# Shaping a nanobody to a greasy helix and a charged tail

## The site and the starting pose

The target was the protein component of ribonuclease P from Ilumatobacteraceae, the protein partner of an RNA enzyme that matures transfer RNA. Its chosen site set a mixed chemical problem. A helix offered small greasy side chains, V95, I98, A99, L101 and A102, but also the charged D91 and R94. Beside it ran a loop with V70, E71 and three prolines, and beyond lay a polar C-terminal tail ending in R109, T110 and R111. A binder had to bury hydrophobic surface without leaving charges unanswered. Structures and outcomes alike were computed, not measured, so every binding effect below is a prediction.

Target sequence: MIWRIRERDAFARLAREGSRIRTSSLWCTYLPDPGAEPPRLAFAIGRAVGPAVTRNRVRRRLRALLSTGVEPPPGWYLIGARPGVTELTFDQLRVELIALLAKIPSNSRTR

Starting nanobody, the first reference: DVQLVESGGGLVQPGGSLRLSCAASESISSKKGMAWYRQGPGEQRELVAVIFSDGVTYYADSVKGRFTISRDNAKNMVYLLMSNLRPEDTAVYYCNRFLRGPWGQGTQVTVSS

Computed backbone of the complex, before any changes:
Amino acid sequence: MIWRIRERDAFARLAREGSRIRTSSLWCTYLPDPGAEPPRLAFAIGRAVGPAVTRNRVRRRLRALLSTGVEPPPGWYLIGARPGVTELTFDQLRVELIALLAKIPSNSRTR
Amino acid sequence: DVQLVESGGGLVQPGGSLRLSCAASESISSKKGMAWYRQGPGEQRELVAVIFSDGVTYYADSVKGRFTISRDNAKNMVYLLMSNLRPEDTAVYYCNRFLRGPWGQGTQVTVSS
């Protein structure tokens, strides 16, 4: 389950304090937060990616992948894309999203 | 908390095989991604493989073609079949939901001639 970021101050916190990760076609700014479960997400798909129809298609594909269990840890996430994202198949996009999210540190305490 | 217990590790020679098991204390059928990670001596924990509820898999490049992840939702089990093992596969192996903690004790795999 994934929730949209609704708070305006959350975007400012991400910009000011967020950690940054990237792959060739995707980038992400994030803030870990155990209290943000489910994860809160927004997309930054700019005009360089293409017209509105194209940008909406990229958003739909990313949401579909996130709903299949390619979900980040609890926290706040701004996920963006570069123009090359439009050339990826759905499976190639899945691989890139997994690779992107795998860059998030996994140093949680032991159970 | 879901309890995940790793087992099946041991000492093997290069080229050998092992099957790791992960027993979950609760149903994993609603978990969308289950994963194996490993941590070698002095290294950070790294993703090895993921299997999603729709059966799609992902493997790190270093293990592709040699390792196979699988799940048995009825038994609440996740497996990692490791073939053609190399010394660089030596690590403690951990099972968890994709990108979730906390971590268990893991199971040690040592590949040595």
């Amino acid at each position: 389950m994934i929730w949209r970021i609704r708070e305006r101050d959350a975007f400012a916190r991400l910009a000011r304090e967020g950690s940054r990760i990237r792959t060739s076609s995707l980038w992400c700014t994030y803030l870990p937060d155990p209290g943000a479960e489910p994860p809160r997400l927004a997309f930054a798909i700019g005009r360089a990616v293409g017209p509105a129809v194209t940008r909406n298609r990229v958003r739909r594909r990313l949401r579909a992948l996130l709903s299949t269990g390619v979900e980040p840890p609890p926290g706040w996430y701004l996920i963006g894309a570069r123009p090359g994202v439009t050339e990826l198949t759905f499976d190639q996009l899945r691989v890139e999203l997994i690779a992107l999210l795998a860059k998030i540190p996994s140093n949680s305490r032991t159970r | 908390d879901v309890q995940l217990v790793e087992s099946g590790g041991g000492l093997v020679q290069p080229g050998g095989s092992l099957r790791l098991s992960c027993a979950a204390s609760e149903s994993i059928s609603s978990k969308k991604g289950m994963a194996w990670y490993r941590q070698g001596p002095g290294e950070q924990r790294e993703l090895v493989a993921v299997i999603f509820s729709d059966g799609v898999t992902y493997y790190a490049d270093s293990v592709k073609g040699r390792f196979t992840i699988s799940r048995d939702n009825a038994k609440n089990m996740v497996y990692l079949l490791m073939s053609n093992l190399r010394p660089e596969d030596t690590a403690v192996y951990y099972c968890n939901r994709f990108l979730r903690g906390p971590w268990g004790q893991g199971t040690q795999v040592t590949v040595s001639s």

Nanobody residues are numbered sequentially along the chain, not by an antibody scheme. In the starting model, the second binding loop (CDR2) set F52 against target G69, V70 and I98, V56 against R94, and Y58 against I98. In the third loop (CDR3), F98 met V70 and I98, L99 met P73 and L101, and R100 formed a salt bridge with E71. P102 and the framework residues L4 and W103 held the target's tail.

## The aromatic pair over V70 and I98

The first candidate combined F52L and F98W, altering both phenylalanines that covered target V70 and I98. It ranked lower than the reference, which was kept. L52 touched R94 and I98 but no longer G69 or V70, while W98 kept both of its partners and added L101. The smaller, non-aromatic L52 probably covered the loop less well, though the pairing leaves the blame unassigned.

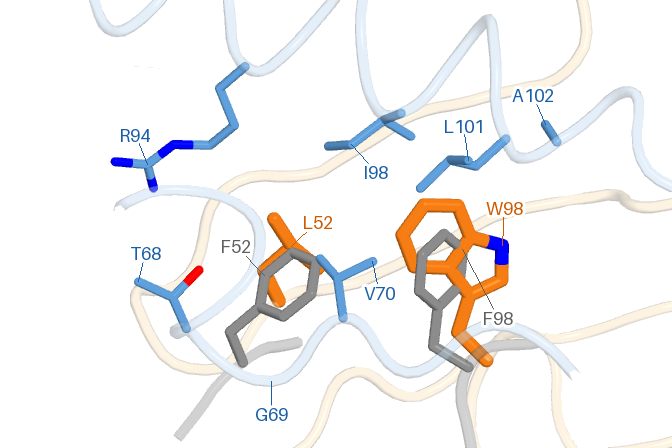
F52L and F98W near target residues V70, R94, I98 and L101, with the old side chains in gray, the new ones in orange and the target in blue. Dashes in these pictures mark polar contacts in a single prediction; the text goes by what most predictions agree on, which may be fewer bonds.

The next candidate kept F52 and joined F98W to S30G, a change in the first loop (CDR1) at a residue without steady target contact. The modelled interaction was about as strong as the reference's, and the reference stood. W98 sat against I98 and A102, and its side chain hydrogen-bonded to the backbone of E71. A larger aromatic group seemed tolerable here, trading contact with V70 for other contacts.

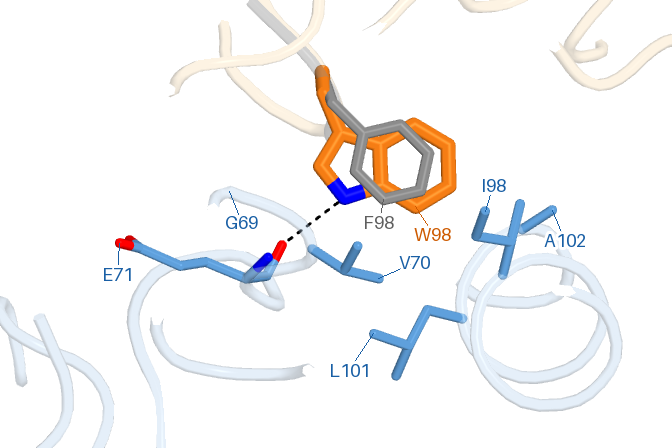
F98W near target residues V70, E71, I98 and A102.

F52Y + P102G came next, the second change removing a proline that rested on R111 and hydrogen-bonded to it through its backbone. Nothing much separated this candidate from the reference by the score, so it was not adopted. Y52 kept G69 and I98, added R94 and hydrogen-bonded to the backbone of G69, whereas G102 had no steady contact. The tyrosine's added polar contact may have offset losses elsewhere, including that of R100 with the P72 backbone.

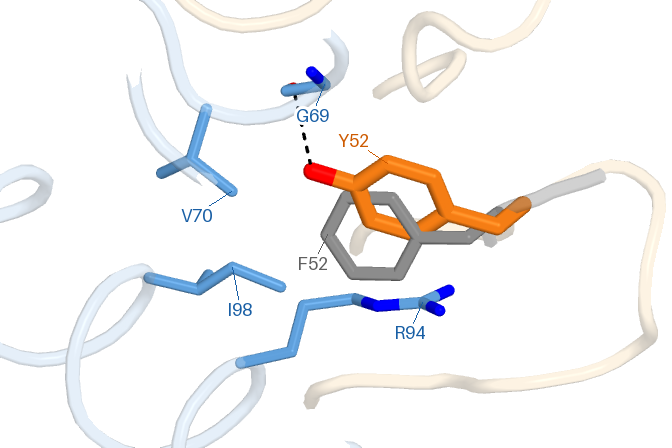
F52Y near target residues G69, V70, R94 and I98, with the old binder laid onto the new pose.

## The tip of the third loop, beside E71 and the prolines

K32S + R100E changed two positive residues. K32, in CDR1, only grazed target G69, but R100 paired with E71 and hydrogen-bonded to the backbone of P72. The candidate was expected to be a much weaker binder, and the reference was retained. Neither new side chain was placed confidently, so no replacement contacts can be read. Setting a negative glutamate where arginine had answered the negative E71 is a likely part of the cause.

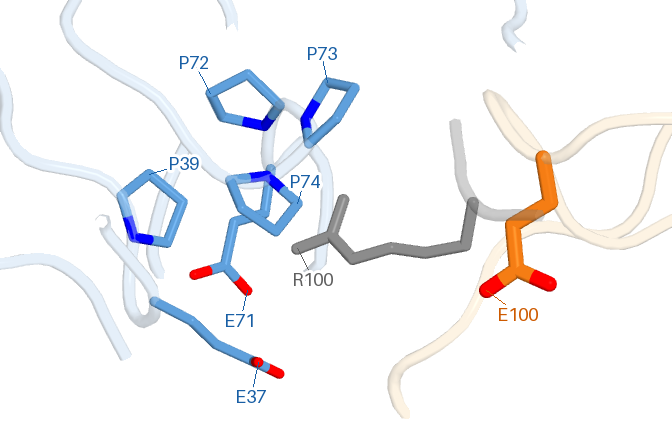
R100E near target residues E71, P72, P73 and P74.

Y58L + P102N altered a tyrosine resting on I98 and the proline at the tail. This candidate ranked level with the reference, which remained in place. L58 and N102 made only slight contacts, the latter with N107, R109 and R111. F52 gained T68 and R94, and S53 formed a backbone-to-backbone hydrogen bond with T68; these gains may have balanced the thinner contacts.

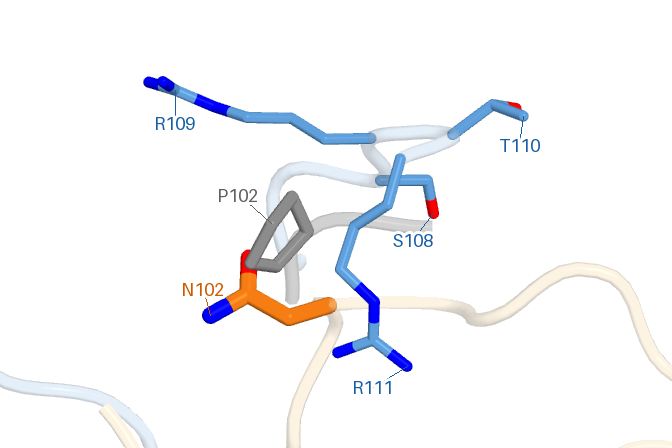
P102N near target residues S108, R109, T110 and R111.

K32L + L99W then replaced the lysine near G69 and the leucine lying between P73 and L101. The modelled interaction became far weaker, and the reference did not change. Neither new residue had a trustworthy position, so the contacts offer no direct explanation. Tryptophan's bulk may have been too much for the space leucine had filled, but K32L could also have contributed.

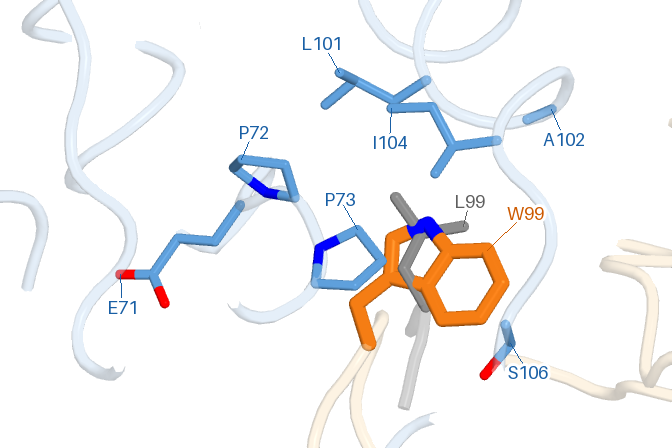
L99W near target residues P72, P73, L101 and A102.

L99R + R100K placed two positive residues side by side, replacing the leucine on P73 and L101 and the arginine paired with E71. It was far inferior by the score and was set aside. R99 reached E71 and P73 and hydrogen-bonded to the backbone of I104, but K100 had no steady partner. The likely cost was a charged group in a greasy position together with the loss of the original salt bridge.

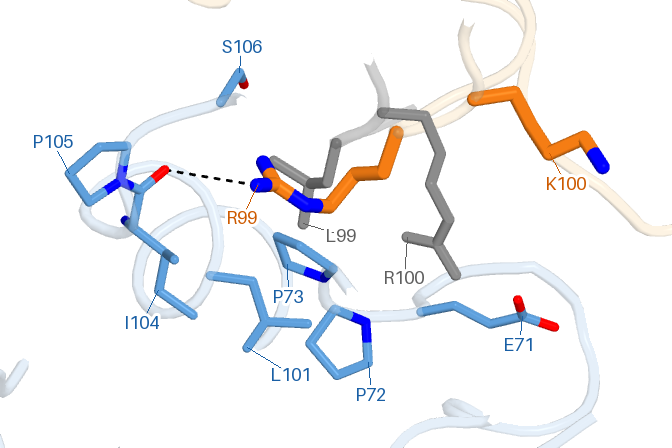
L99R and R100K near target residues E71, P73, L101 and I104.

## From the first loop to the tail

S29A + K31I fell in CDR1, at two residues with no steady target contact. The candidate ranked higher than the reference and replaced it, so A29 and I31 were carried forward. Neither new side chain touched the target steadily either. The contacts therefore do not explain the gain, nor do they show which change mattered.

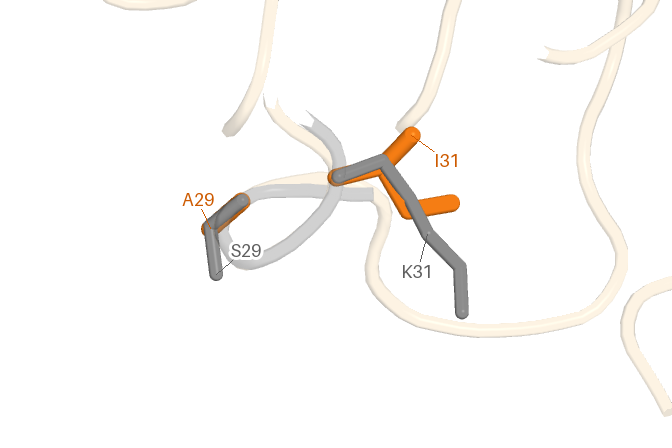
S29A and K31I in the first loop, with no target residue close enough to be drawn.

N96Y + L99P, both in CDR3, were tried on this new reference. N96 had no steady target contact, while L99 still lay against P73 and L101. The pair was expected to bind far more weakly, and the reference stayed. The model gave neither new residue a reliable position. Proline is smaller than leucine and may have filled the greasy contact poorly, although Y96 cannot be excluded as a cause.

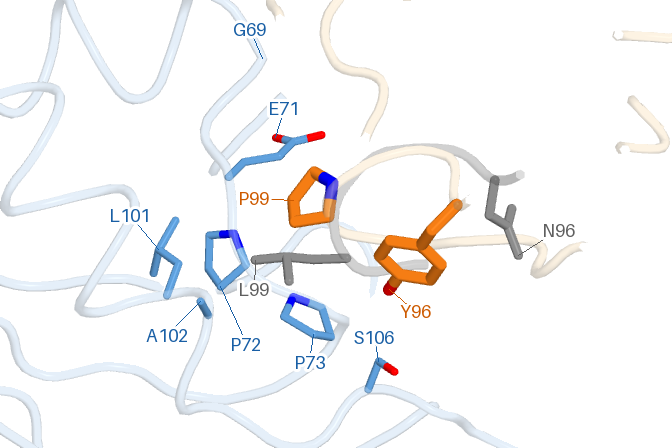
N96Y and L99P near target residues P72, P73, L101 and A102.

D54Q + P102A paired a CDR2 aspartate that lightly touched R94 with the proline that now made only slight contact with R109, T110 and R111. The modelled interaction grew stronger, and Q54 and A102 entered the reference. Q54 merely grazed T68, but A102 rested on R109 and T110, the backbone of G101 hydrogen-bonded to N107, and W103 gained S106. The smaller alanine may have allowed a closer fit to the tail, though the effects were not separated.

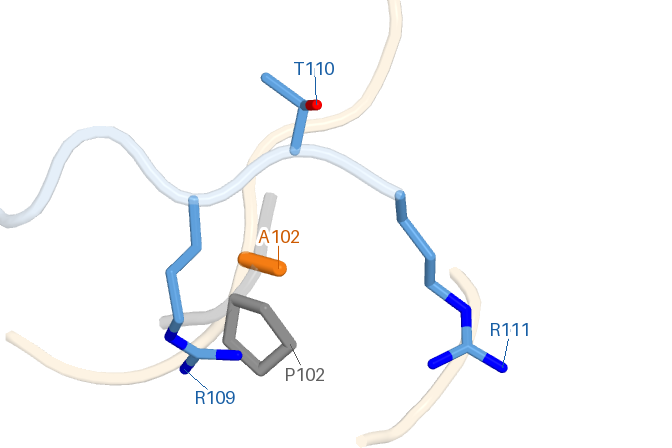
P102A near target residues R109, T110 and R111.

## The second loop along the R94 helix

Q54D + V56F returned position 54 to aspartate and enlarged the valine resting on R94. This candidate was superior by the score and became the reference, carrying D54 and F56 forward. D54 now formed a salt bridge with R94, while F56 covered D91, R94 and V95. Y58 also gained A99, and the backbone of C95 hydrogen-bonded to R111. Opposite charge and a larger aromatic surface probably both helped.

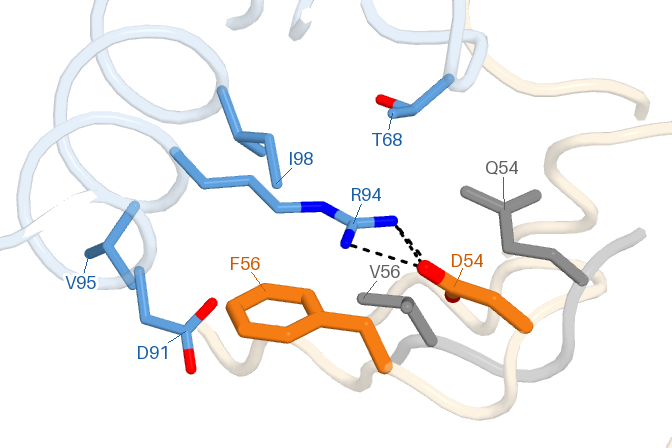
Q54D and V56F near target residues T68, D91, R94 and V95.

D54Y + Y58V removed the aspartate bound to R94 and the tyrosine lying across V95, I98 and A99. The result was a much weaker predicted binder, and the reference was unchanged. Y54 turned up against T68, and V58 kept V95 and I98 but not A99. Losing the charge pair and some aromatic surface is a reasonable explanation for the combined result.

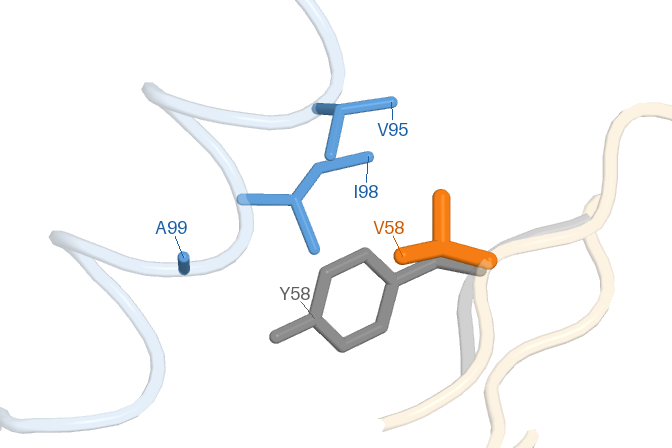
Y58V near target residues V95, I98 and A99.

Y58S + F98L shortened that same tyrosine and the phenylalanine on V70 and I98. The candidate ranked below the reference, which was kept. S58 only grazed V95, and L98 held I98 alone. L99 picked up V70 and A102 while losing P73, so some greasy contact was redistributed. The net loss of aromatic cover probably weighed more.

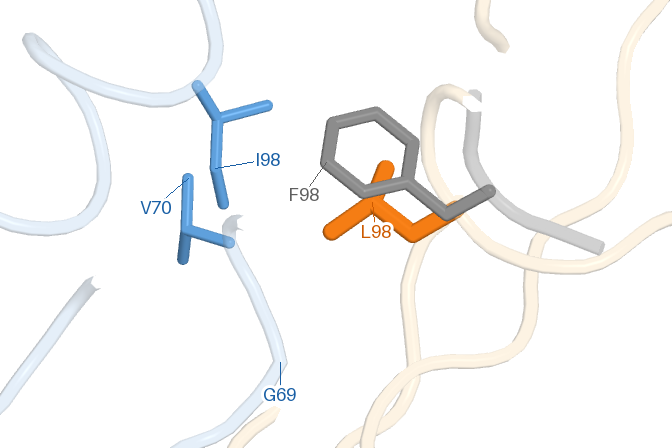
F98L near target residues G69, V70 and I98.

## Both loops, the first-loop lysine and the tail

F52L + F98G changed both phenylalanines over V70 and I98 again, this time removing the side chain at 98. Predicted binding fell sharply, and the reference held. L52 touched T68, G69 and V70 but not I98, and G98 scarcely met G69 and E71. The framework contact between D1 and R109, a salt bridge, also disappeared. The lost hydrophobic bulk is the simplest likely reason.

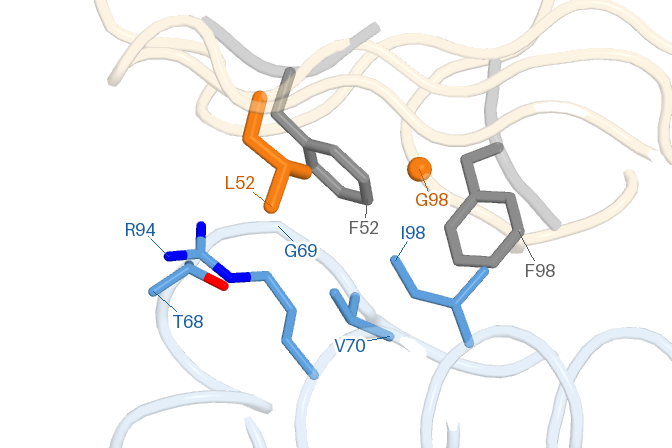
F52L and F98G near target residues T68, G69, V70 and I98.

F56L + G101W trimmed the aromatic ring over D91, R94 and V95 and enlarged the glycine whose backbone hydrogen-bonded to N107. The candidate was far inferior by the score and was not carried forward. L56 kept only R94. W101 gained P73 and S106, but its link to N107 was gone, as were the D1 salt bridge with R109 and A102's contacts with R109 and T110. Tryptophan's size may have disturbed the tail contacts.

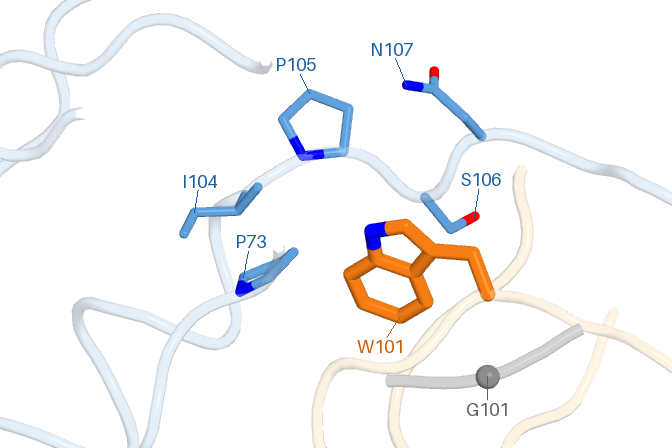
G101W near target residues P73, S106 and N107, with the old binder laid onto the new pose.

K32M + F52N affected a lysine that, in this reference, hydrogen-bonded to the backbone of S67 and lay on T68 and G69, together with the phenylalanine on G69, V70 and I98. A far weaker modelled interaction followed, leaving the reference as it was. M32 retained only T68, and N52 made slight contact with G69 and R94. A polar, smaller asparagine was probably a poor substitute on this greasy surface, and methionine could not replace the lysine's charge.

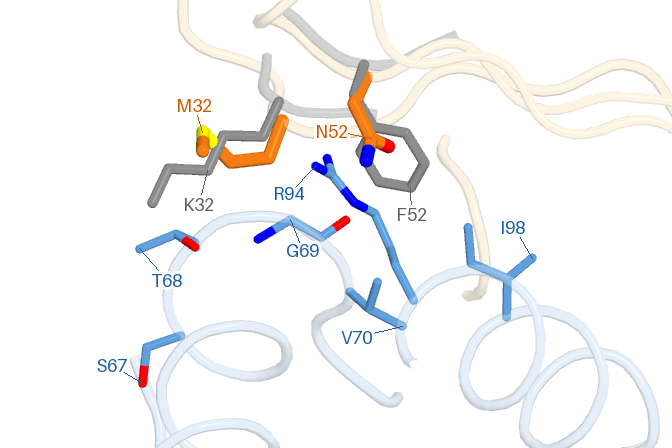
K32M and F52N near target residues S67, G69, V70 and I98.

F56V + Y58I replaced two neighbouring aromatics, one over D91, R94 and V95 and the other over V95, I98 and A99. The candidate ranked far lower, so the reference was retained. V56 kept only R94, while I58 held R94, V95 and I98 but lost A99. K32 also lost its hydrogen bond to S67. Greasy but non-aromatic side chains apparently gave less complete cover.

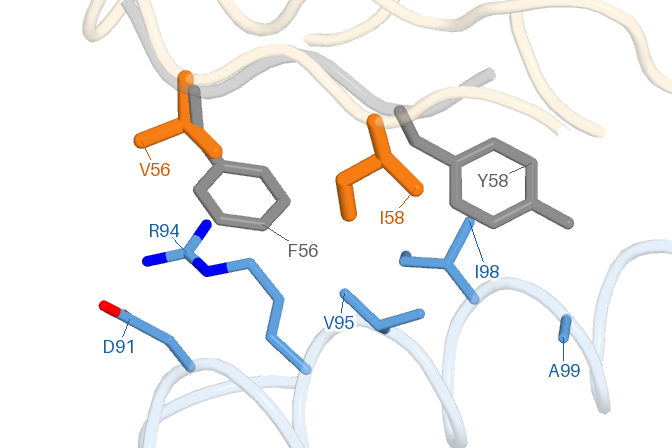
F56V and Y58I near target residues D91, R94, V95 and A99.

The best design overall was therefore the reference set by Q54D + V56F. It differed from the start by S29A, K31I, V56F and P102A, with D54 restored, and was predicted to be a far stronger binder than the starting nanobody.

Final nanobody sequence: DVQLVESGGGLVQPGGSLRLSCAASESIASIKGMAWYRQGPGEQRELVAVIFSDGFTYYADSVKGRFTISRDNAKNMVYLLMSNLRPEDTAVYYCNRFLRGAWGQGTQVTVSS

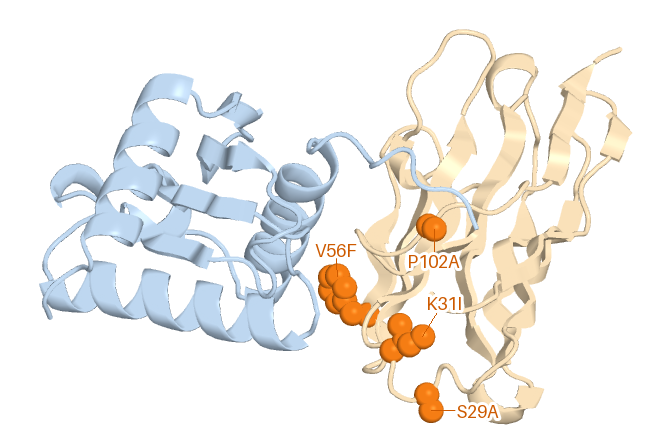
The whole final complex, with the target in pale blue, the binder in pale orange and the side chains that differ from the start as orange spheres.

## What this target wants from a binder

The predictions favor a greasy, largely aromatic centre framed by matched charges. Because every candidate carried two changes, these lessons are tendencies rather than isolated effects. At 52, phenylalanine served well against G69, V70 and I98, and tyrosine appeared tolerable; leucine and asparagine occurred only in weaker candidates. At 98, phenylalanine or perhaps tryptophan suited V70 and I98 better than leucine or glycine. Phenylalanine at 56 and tyrosine at 58 covered the helix around V95, although Y58L had been neutral in the early design.

Charge needs a partner. R100 answered E71, and neither glutamate nor lysine appeared in a successful replacement. D54 suited R94 once the salt bridge formed, yet D54Q had accompanied an earlier gain, so that preference depends on context. K32 is best kept, since serine, leucine and methionine all appeared in far weaker candidates.

Between P73 and L101, leucine at 99 is the safest choice: tryptophan, arginine and proline all coincided with large losses. Near the tail, the predictions favor a small residue at 102, with alanine in the best design, and glycine at 101 rather than bulk. The gain with A29 and I31 is worth keeping, but its cause remains open.